# Substitutions in a minibinder against a bacterial PDZ domain-containing protein

The starting design is a 64-residue minibinder that rests two helices against a PDZ domain-containing protein from an Acidobacteriota bacterium.

Starting design: QNLPPDLDLKGKTNKEQRTVTARKMMELEDRADDPGVSGRERRRLQRQIRALIRVLAALLEAAQ

Target (possibly one domain of the protein): MPRRNAASRRIGLPGITELRAGEEVIRVNNSRIPHRKILAALEAGWKNEQPGGLVEIYRTRVMPVKTRTIQLLGHKSSPRIVNTLLGYEVQAAYKRVHCPDIVTARYLKLFTEIGCRSIRIPYDPTVTAGLLPAMEASVERVRSGVARLFPENRAVRTYVLRRIYRCLRDQLRKLQPAPPAAPAAEDEP

Modelled complex:
């Protein structure tokens, strides 16, 4: 092992965890330094996305027009579009959403991949069609950036990508109207 | 310090260790996002995830 980590030779007693990797012992400190590469990956994806990125497009081009709310499957899914006799479906895990056209299917697939629980979609599909290339390109830039930072490990890329997607959906959620106060549904006799 | 007790990295290559760590992190994230999980349990899972981020960063640094 030509490069033993010099930081591991100085162990701060509280907050140090030893991790064995074969004959090596890796010491983990509670400092901010161990997060640096993961934080750099998140920041690179963020910086490349924020100007003209998905959240900005949604805020400025979707929220101001007439829209409807669609319930989605959440972050546990890996969506795909399937042709059907009646149009298209966005499928993820054991759930599916029917779409009358490919534009709607692509829109829903995008936000299902990000893991949104719900999303607004323009009523007018020509508005949606005009926005999709930029929205899809924005997400592809994130995927490509993560792949560039972690080229040799799919599990690490997937985890980092999920973290970025969580940040995106949290920002999208903040743009939606506050939910109505959660009143007890009145039970009518 | 808050590592999952079932995390097993012994005898694995650095790449395998990164894979196991990242998969455990994804498992814990999924559990923490379950709406049926209490706020206390969610925070406990999030502490485990933060500890695993440190492990992953150390493994990435060692692989450089």
């Amino acid at each position: 092992m030509p490069r033993r980590n010099a930081a591991s030779r100085r162990i701060g007693l509280p907050g140090i965890t030893e991790l064995r990797a074969g004959e090596e012992v890796i010491r983990v400190n509670n400092s901010r330094i161990p997060h640096r590469k993961i934080l750099a990956a998140l920041e690179a994806g963020w910086k490349n996305e924020q100007p003209g990125g998905l959240v900005e497009i949604y805020r400025t081009r979707v929220m101001p027009v007439k829209t409807r709310t669609i319930q989605l499957l959440g972050h546990k899914s890996s969506p795909r579009i399937v042709n059907t006799l009646l149009g298209y479906e966005v499928q993820a895990a054991y759930k599916r959403v029917h779409c009358p056209d490919i534009v709607t299917a692509r829109y829903l697939k995008l936000f299902t991949e990000i893991g949104c629980r719900s999303i607004r979609i323009p009523y007018d599909p020509t508005v949606t069609a005009g926005l999709l290339p930029a929205m899809e390109a924005s997400v592809e830039r994130v995927r490509s950036g993560v792949a560039r930072l972690f080229p040799e490990n799919r599990a690490v890329r997937t985890y980092v990508l999920r973290r970025i997607y969580r940040c995106l959906r949290d920002q999208l959620r903040k743009l939606q109207p506050a939910p109505p106060a959660a009143p007890a549904a009145e039970d009518e006799p | 310090q808050n590592l999952p007790p079932d995390l097993d990295l012994k005898g694995k290559t650095n790449k395998e260790q990164r894979t196991v760590t990242a998969r455990k992190m994804m498992e814990l994230e999924d559990r923490a996002d379950d709406p049926g999980v209490s706020g206390r349990e969610r925070r406990r899972l999030q502490r485990q995830i933060r500890a695993l981020i440190r492990v992953l960063a150390a493994l990435l640094e060692a692989a450089q």

On the binder's first helix, Thr19, Ala22, Met25 and Met26 cover the target's Asn153 to Arg162 stretch, while Glu29, Asp30 and Asp33 pair with target arginines. On its second, Leu56 and Leu60 meet hydrophobic target residues.

Structures and outcomes are computed rather than measured, reflecting how a model judges each variant's interface.

## Trial 1

Binder Glu61, on the second helix, has no stable target contact. How does E61I affect the favourability of binding?

Prediction: It goes down, so the starting design stays. The variant cannot be placed reliably, and no lost contact explains the drop.

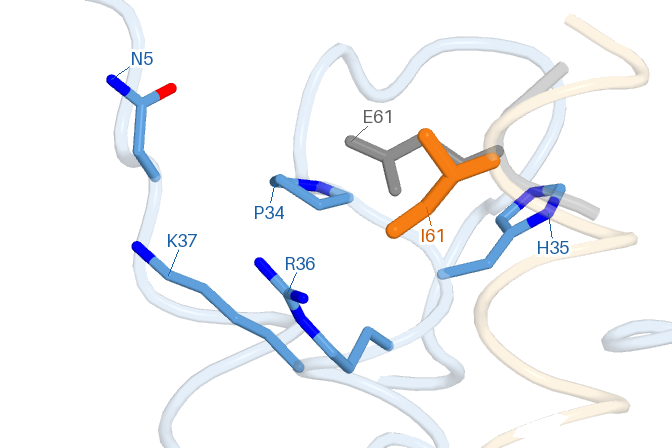
E61I near target His35, Arg36 and Lys37, with the old side chain gray, the new one orange and target residues blue. Dashes in these pictures mark polar contacts in a single prediction; a bond that most other predictions lack is treated as absent in the text.

## Trial 2

Binder Ile53, on the second helix, grazes target His35, Ile38, Tyr159 and Arg163. Would I53N hurt binding?

Prediction: Yes, it is expected to hurt. The binder's placement becomes uncertain, perhaps because a polar amide suits this partly hydrophobic patch poorly.

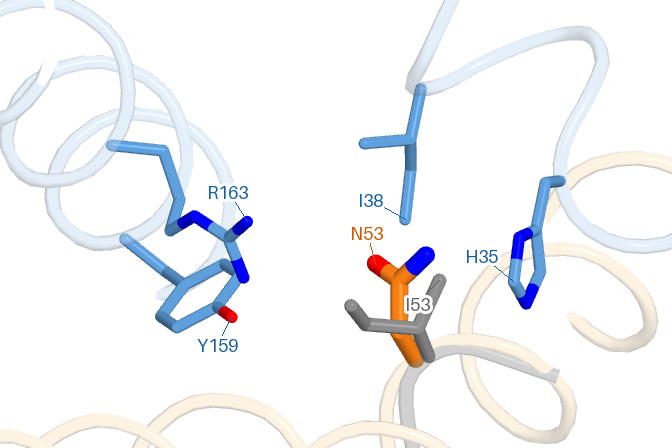
I53N laid onto the earlier pose, with target His35, Ile38, Tyr159 and Arg163.

## Trial 3

Neither Arg50 nor Ala58, on the binder's second helix, consistently touches the target. What is the impact of R50Q with A58E?

Prediction: Positive, most likely, and both carry forward. The binder shifts: Gln50 brushes target Glu43, Ile53 settles against Glu43 and Leu56 against target Leu39, while Glu29 loses target Tyr159. The new packing may help, but neither substitution can be credited alone.

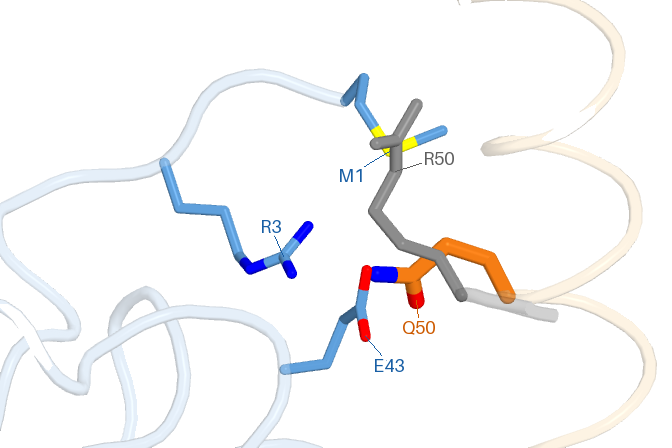
R50Q with target Met1, Arg3 and Glu43.

## Trial 4

Binder Asp33, on the first helix, forms a salt bridge with target Arg166. Is D33E cause for worry?

Prediction: Yes, binding is predicted to worsen against the best design so far. Glu33 pairs with target Lys76, Arg166 and Arg169, and Glu29 regains target Tyr159, but the binder moves and loses packing at Ile53, Leu56 and Ala57. That loss may outweigh the added salt bridges.

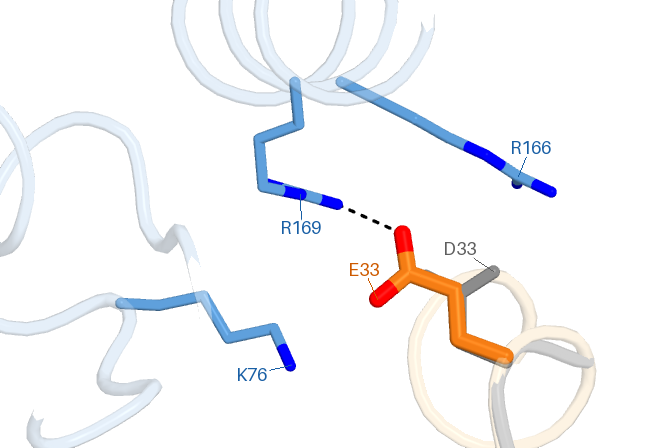
D33E with target Lys76, Arg166 and Arg169, the old binder laid onto the new pose.

## Trial 5

Binder Ala57, on the second helix, rests against target Arg36. What is the verdict on A57L?

Prediction: Unfavourable, with much weaker binding expected. No dependable arrangement emerges; leucine is probably too bulky for this spot.

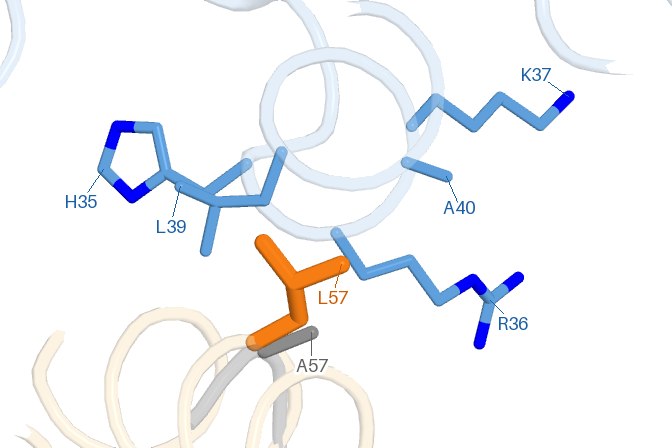
A57L laid onto the earlier pose, near target His35, Arg36 and Leu39.

## Trial 6

Binder Ala22, on the first helix, nestles against target Ala155 and Val156. How does A22L affect the favourability of binding?

Prediction: It falls steeply, and the bound arrangement is unclear. A larger side chain plausibly holds the facing helices apart.

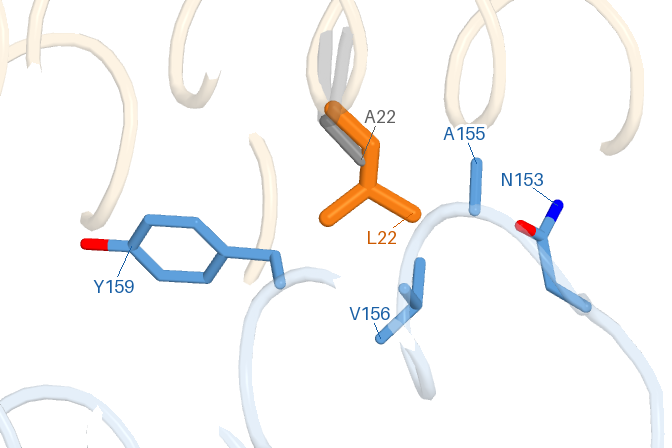
A22L laid onto the earlier pose, near target Ala155 and Val156.

## Trial 7

Binder Asp33 pairs with target Arg166. Would D33W hurt how the binder sticks?

Prediction: Yes, it is predicted to hurt badly, leaving the binder's position in doubt. Tryptophan removes the negative charge and adds a large ring, either of which could be responsible.

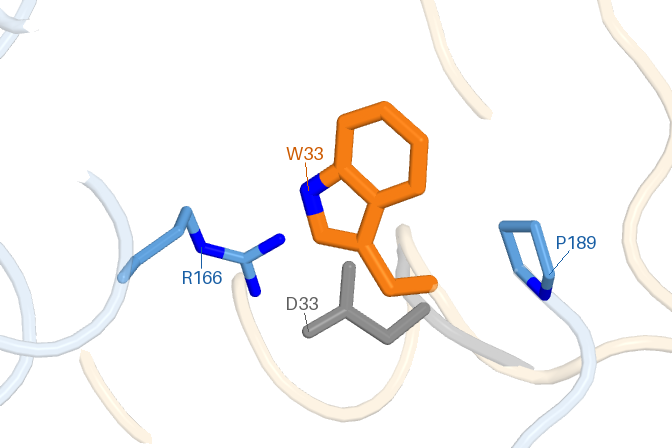
D33W laid onto the earlier pose, with target Arg166 and Pro189.

## Trial 8

Binder Ala57 lies against target Arg36. How would you describe the impact of A57V?

Prediction: Strongly negative, most likely, with no trustworthy placement. Even valine may be too large here, and its branched side chain favours helices less than alanine does.

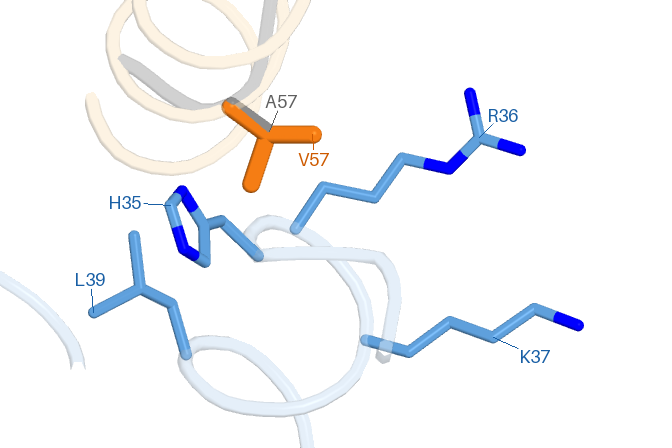
A57V laid onto the earlier pose, near target His35, Arg36 and Leu39.

## Trial 9

Binder Asn2, in a loop, has no lasting target contact, while Asp33 pairs with target Arg166. Should N2V with D33E worry you?

Prediction: Yes, modelled binding worsens, and the new contacts are uncertain. D33E alone is also unfavourable, so N2V apparently fails to rescue it.

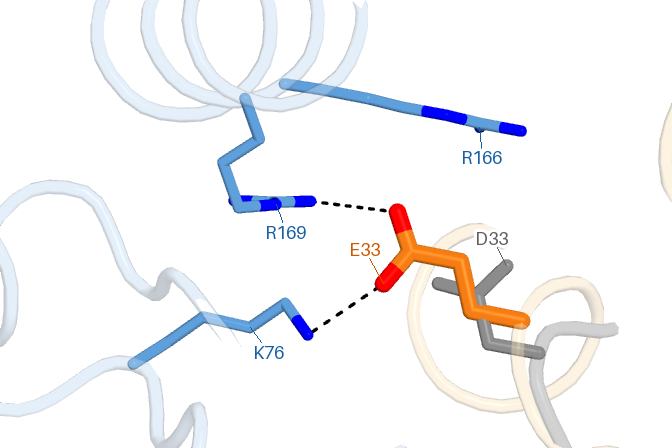
D33E with target Lys76, Arg166 and Arg169.

## Trial 10

Binder Glu29, on the first helix, forms a salt bridge with target Arg163. What is the verdict on E29S?

Prediction: Unfavourable, with far weaker computed binding and no settled orientation. Short, neutral serine presumably cannot replace the charge pair.

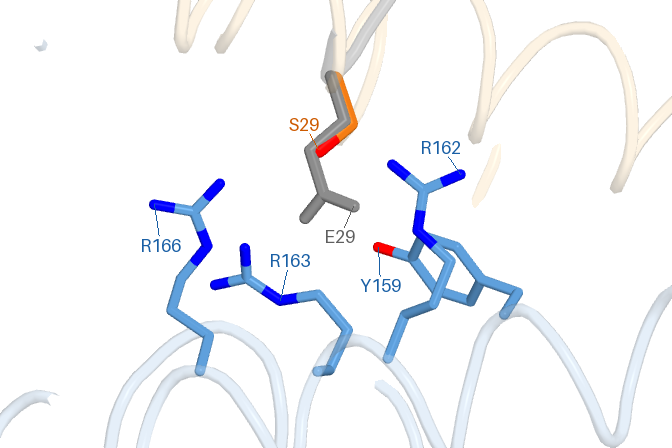
E29S laid onto the earlier pose, near target Tyr159, Arg162 and Arg163.

## Trial 11

Binder Leu56, on the second helix, presses against target Leu39. How does L56V affect the favourability of binding?

Prediction: It drops sharply, and the model cannot dock the variant convincingly. Valine is hydrophobic too, but may be too short to reach its partner.

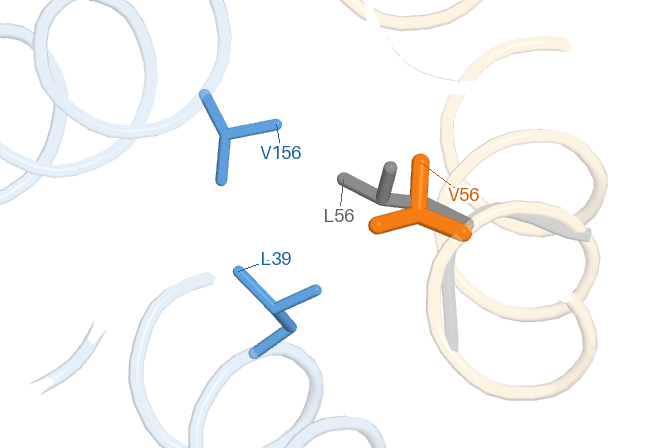
L56V laid onto the earlier pose, with target Leu39 and Val156.

## Trial 12

Binder Glu29 pairs with target Arg163. Would E29L hurt binding?

Prediction: Yes, severely, and the modelled complex becomes unreliable. Since leucine and serine both fare poorly despite their different sizes, the missing charge is the likely cause.

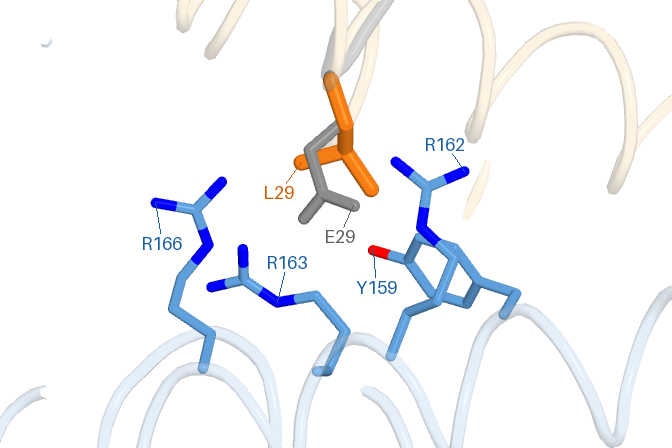
E29L laid onto the earlier pose, near target Tyr159, Arg162 and Arg163.

## Trial 13

Binder Ala57 touches target Arg36. What impact does A57E have?

Prediction: Very negative, most likely, with no clear binding position. Glutamate could in principle pair with arginine, but together with leucine and valine, this result suggests that small size matters more.

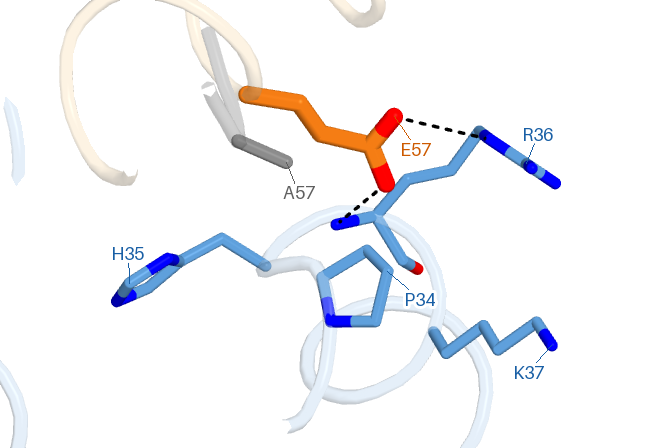
A57E near target His35, Arg36 and Lys37.

## Trial 14

Binder Asp33 pairs with target Arg166, and Ile49, on the second helix, skims target Glu43 and Tyr159. Is D33K with I49M a concern?

Prediction: Yes, binding is expected to worsen greatly, and the contacts are unresolved. Lysine may repel the target's arginines, though its effect cannot be separated from that of I49M.

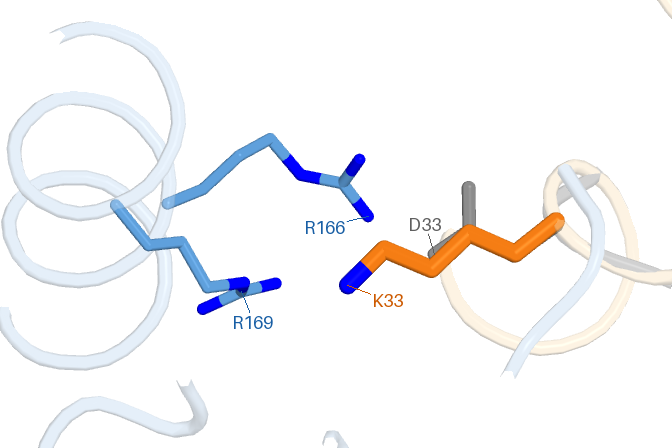
D33K laid onto the earlier pose, with target Arg166 and Arg169.

## Trial 15

Binder Lys15, on the first helix, lightly touches target Glu152 and Asn153; Arg42, on the second, has no regular target partner. What is the verdict on K15R with R42E?

Prediction: Unfavourable, with weaker modelled binding. Arg15 keeps the light contacts, Glu42 gains none, and a shift brings binder Gln50 against target Glu43. These contacts do not explain the decline.

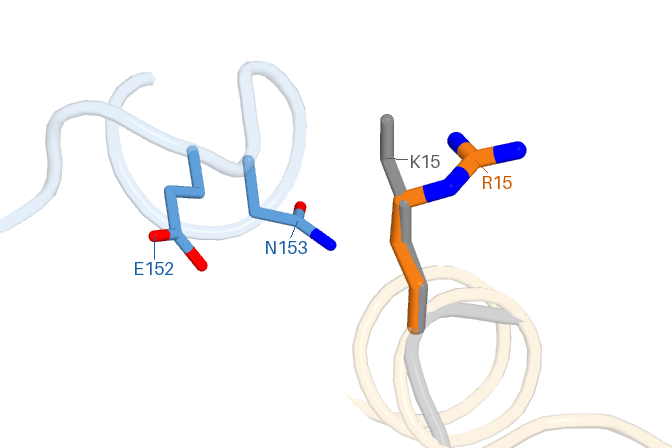
K15R with target Glu152 and Asn153, the old binder laid onto the new pose.

## Trial 16

Binder Arg18, on the first helix, forms a salt bridge with Glu152 in a target loop. How does R18Q affect the favourability of binding?

Prediction: It rises greatly, and R18Q joins the best design so far. Gln18 only brushes target Asn153 and Val156, and the binder shifts, losing Leu56's packing with target Leu39 and Ala57's with Arg36. The contacts leave the gain unexplained, though a smaller, neutral residue may fit more easily beside the loop.

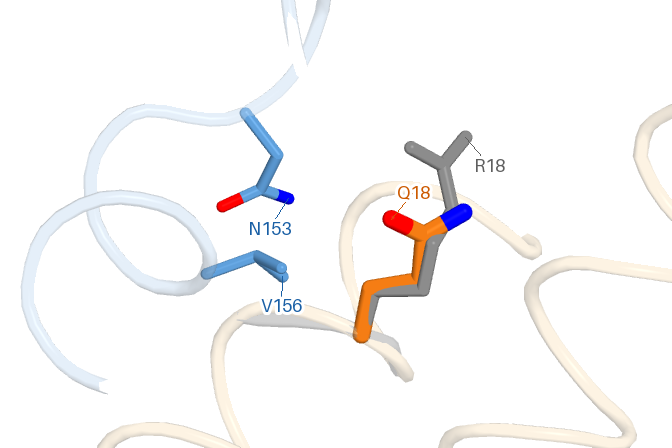
R18Q with target Asn153 and Val156, the old binder laid onto the new pose.

## Trial 17

Binder Glu58, on the second helix, makes no persistent target contact. Would E58D hurt binding?

Prediction: No, it should help, and it is kept. Asp58 forms a salt bridge with target Arg36, and a shift restores the Leu56 and Ala57 packing. The shorter side chain may position the same charge better.

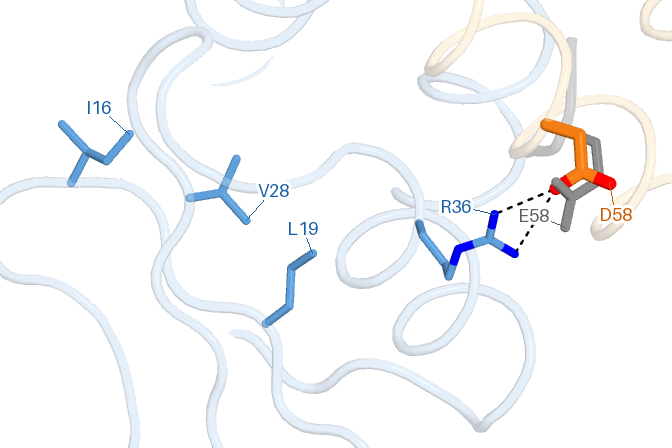
E58D with target Ile16, Leu19, Val28 and Arg36.

## What this target wants from a binder

The best design overall carries R18Q, R50Q and A58D, and is predicted to bind far better than the start, with a confidently modelled interface.

Final design: QNLPPDLDLKGKTNKEQQTVTARKMMELEDRADDPGVSGRERRRLQRQIQALIRVLADLLEAAQ

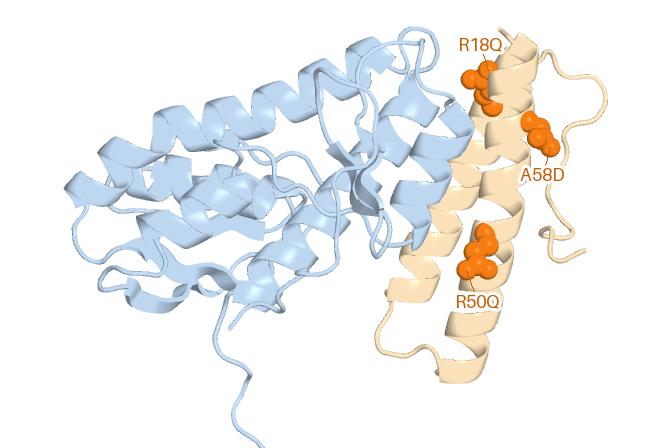
The final complex, with the target pale blue, the binder pale orange and side chains that differ from the start as orange spheres.

On the binder's first helix, the predictions favour a small Ala22 against target Ala155 and Val156, and glutamine over arginine at position 18. Thr19, Met25 and Met26 add packing, though no trial varies them. The acidic Glu29, Asp30 and Asp33 complement target Lys76, Arg162, Arg163 and Arg166, with aspartate preferred to glutamate at position 33.

On the second helix, they favour hydrophobic Ile53 and Leu56 against target Leu39, a small Ala57 against target Arg36, and acidic Asp58 and Glu61 pairing with that arginine. Binder Gln50 meets target Glu43, and Leu60 meets target His35 and Phe150.

The predictions argue against enlarging binder Ala22 or Ala57, shortening Leu56, making Ile53 polar, or removing the negative charge at positions 29, 33 or 61. Extra salt bridges alone do not guarantee better predicted binding.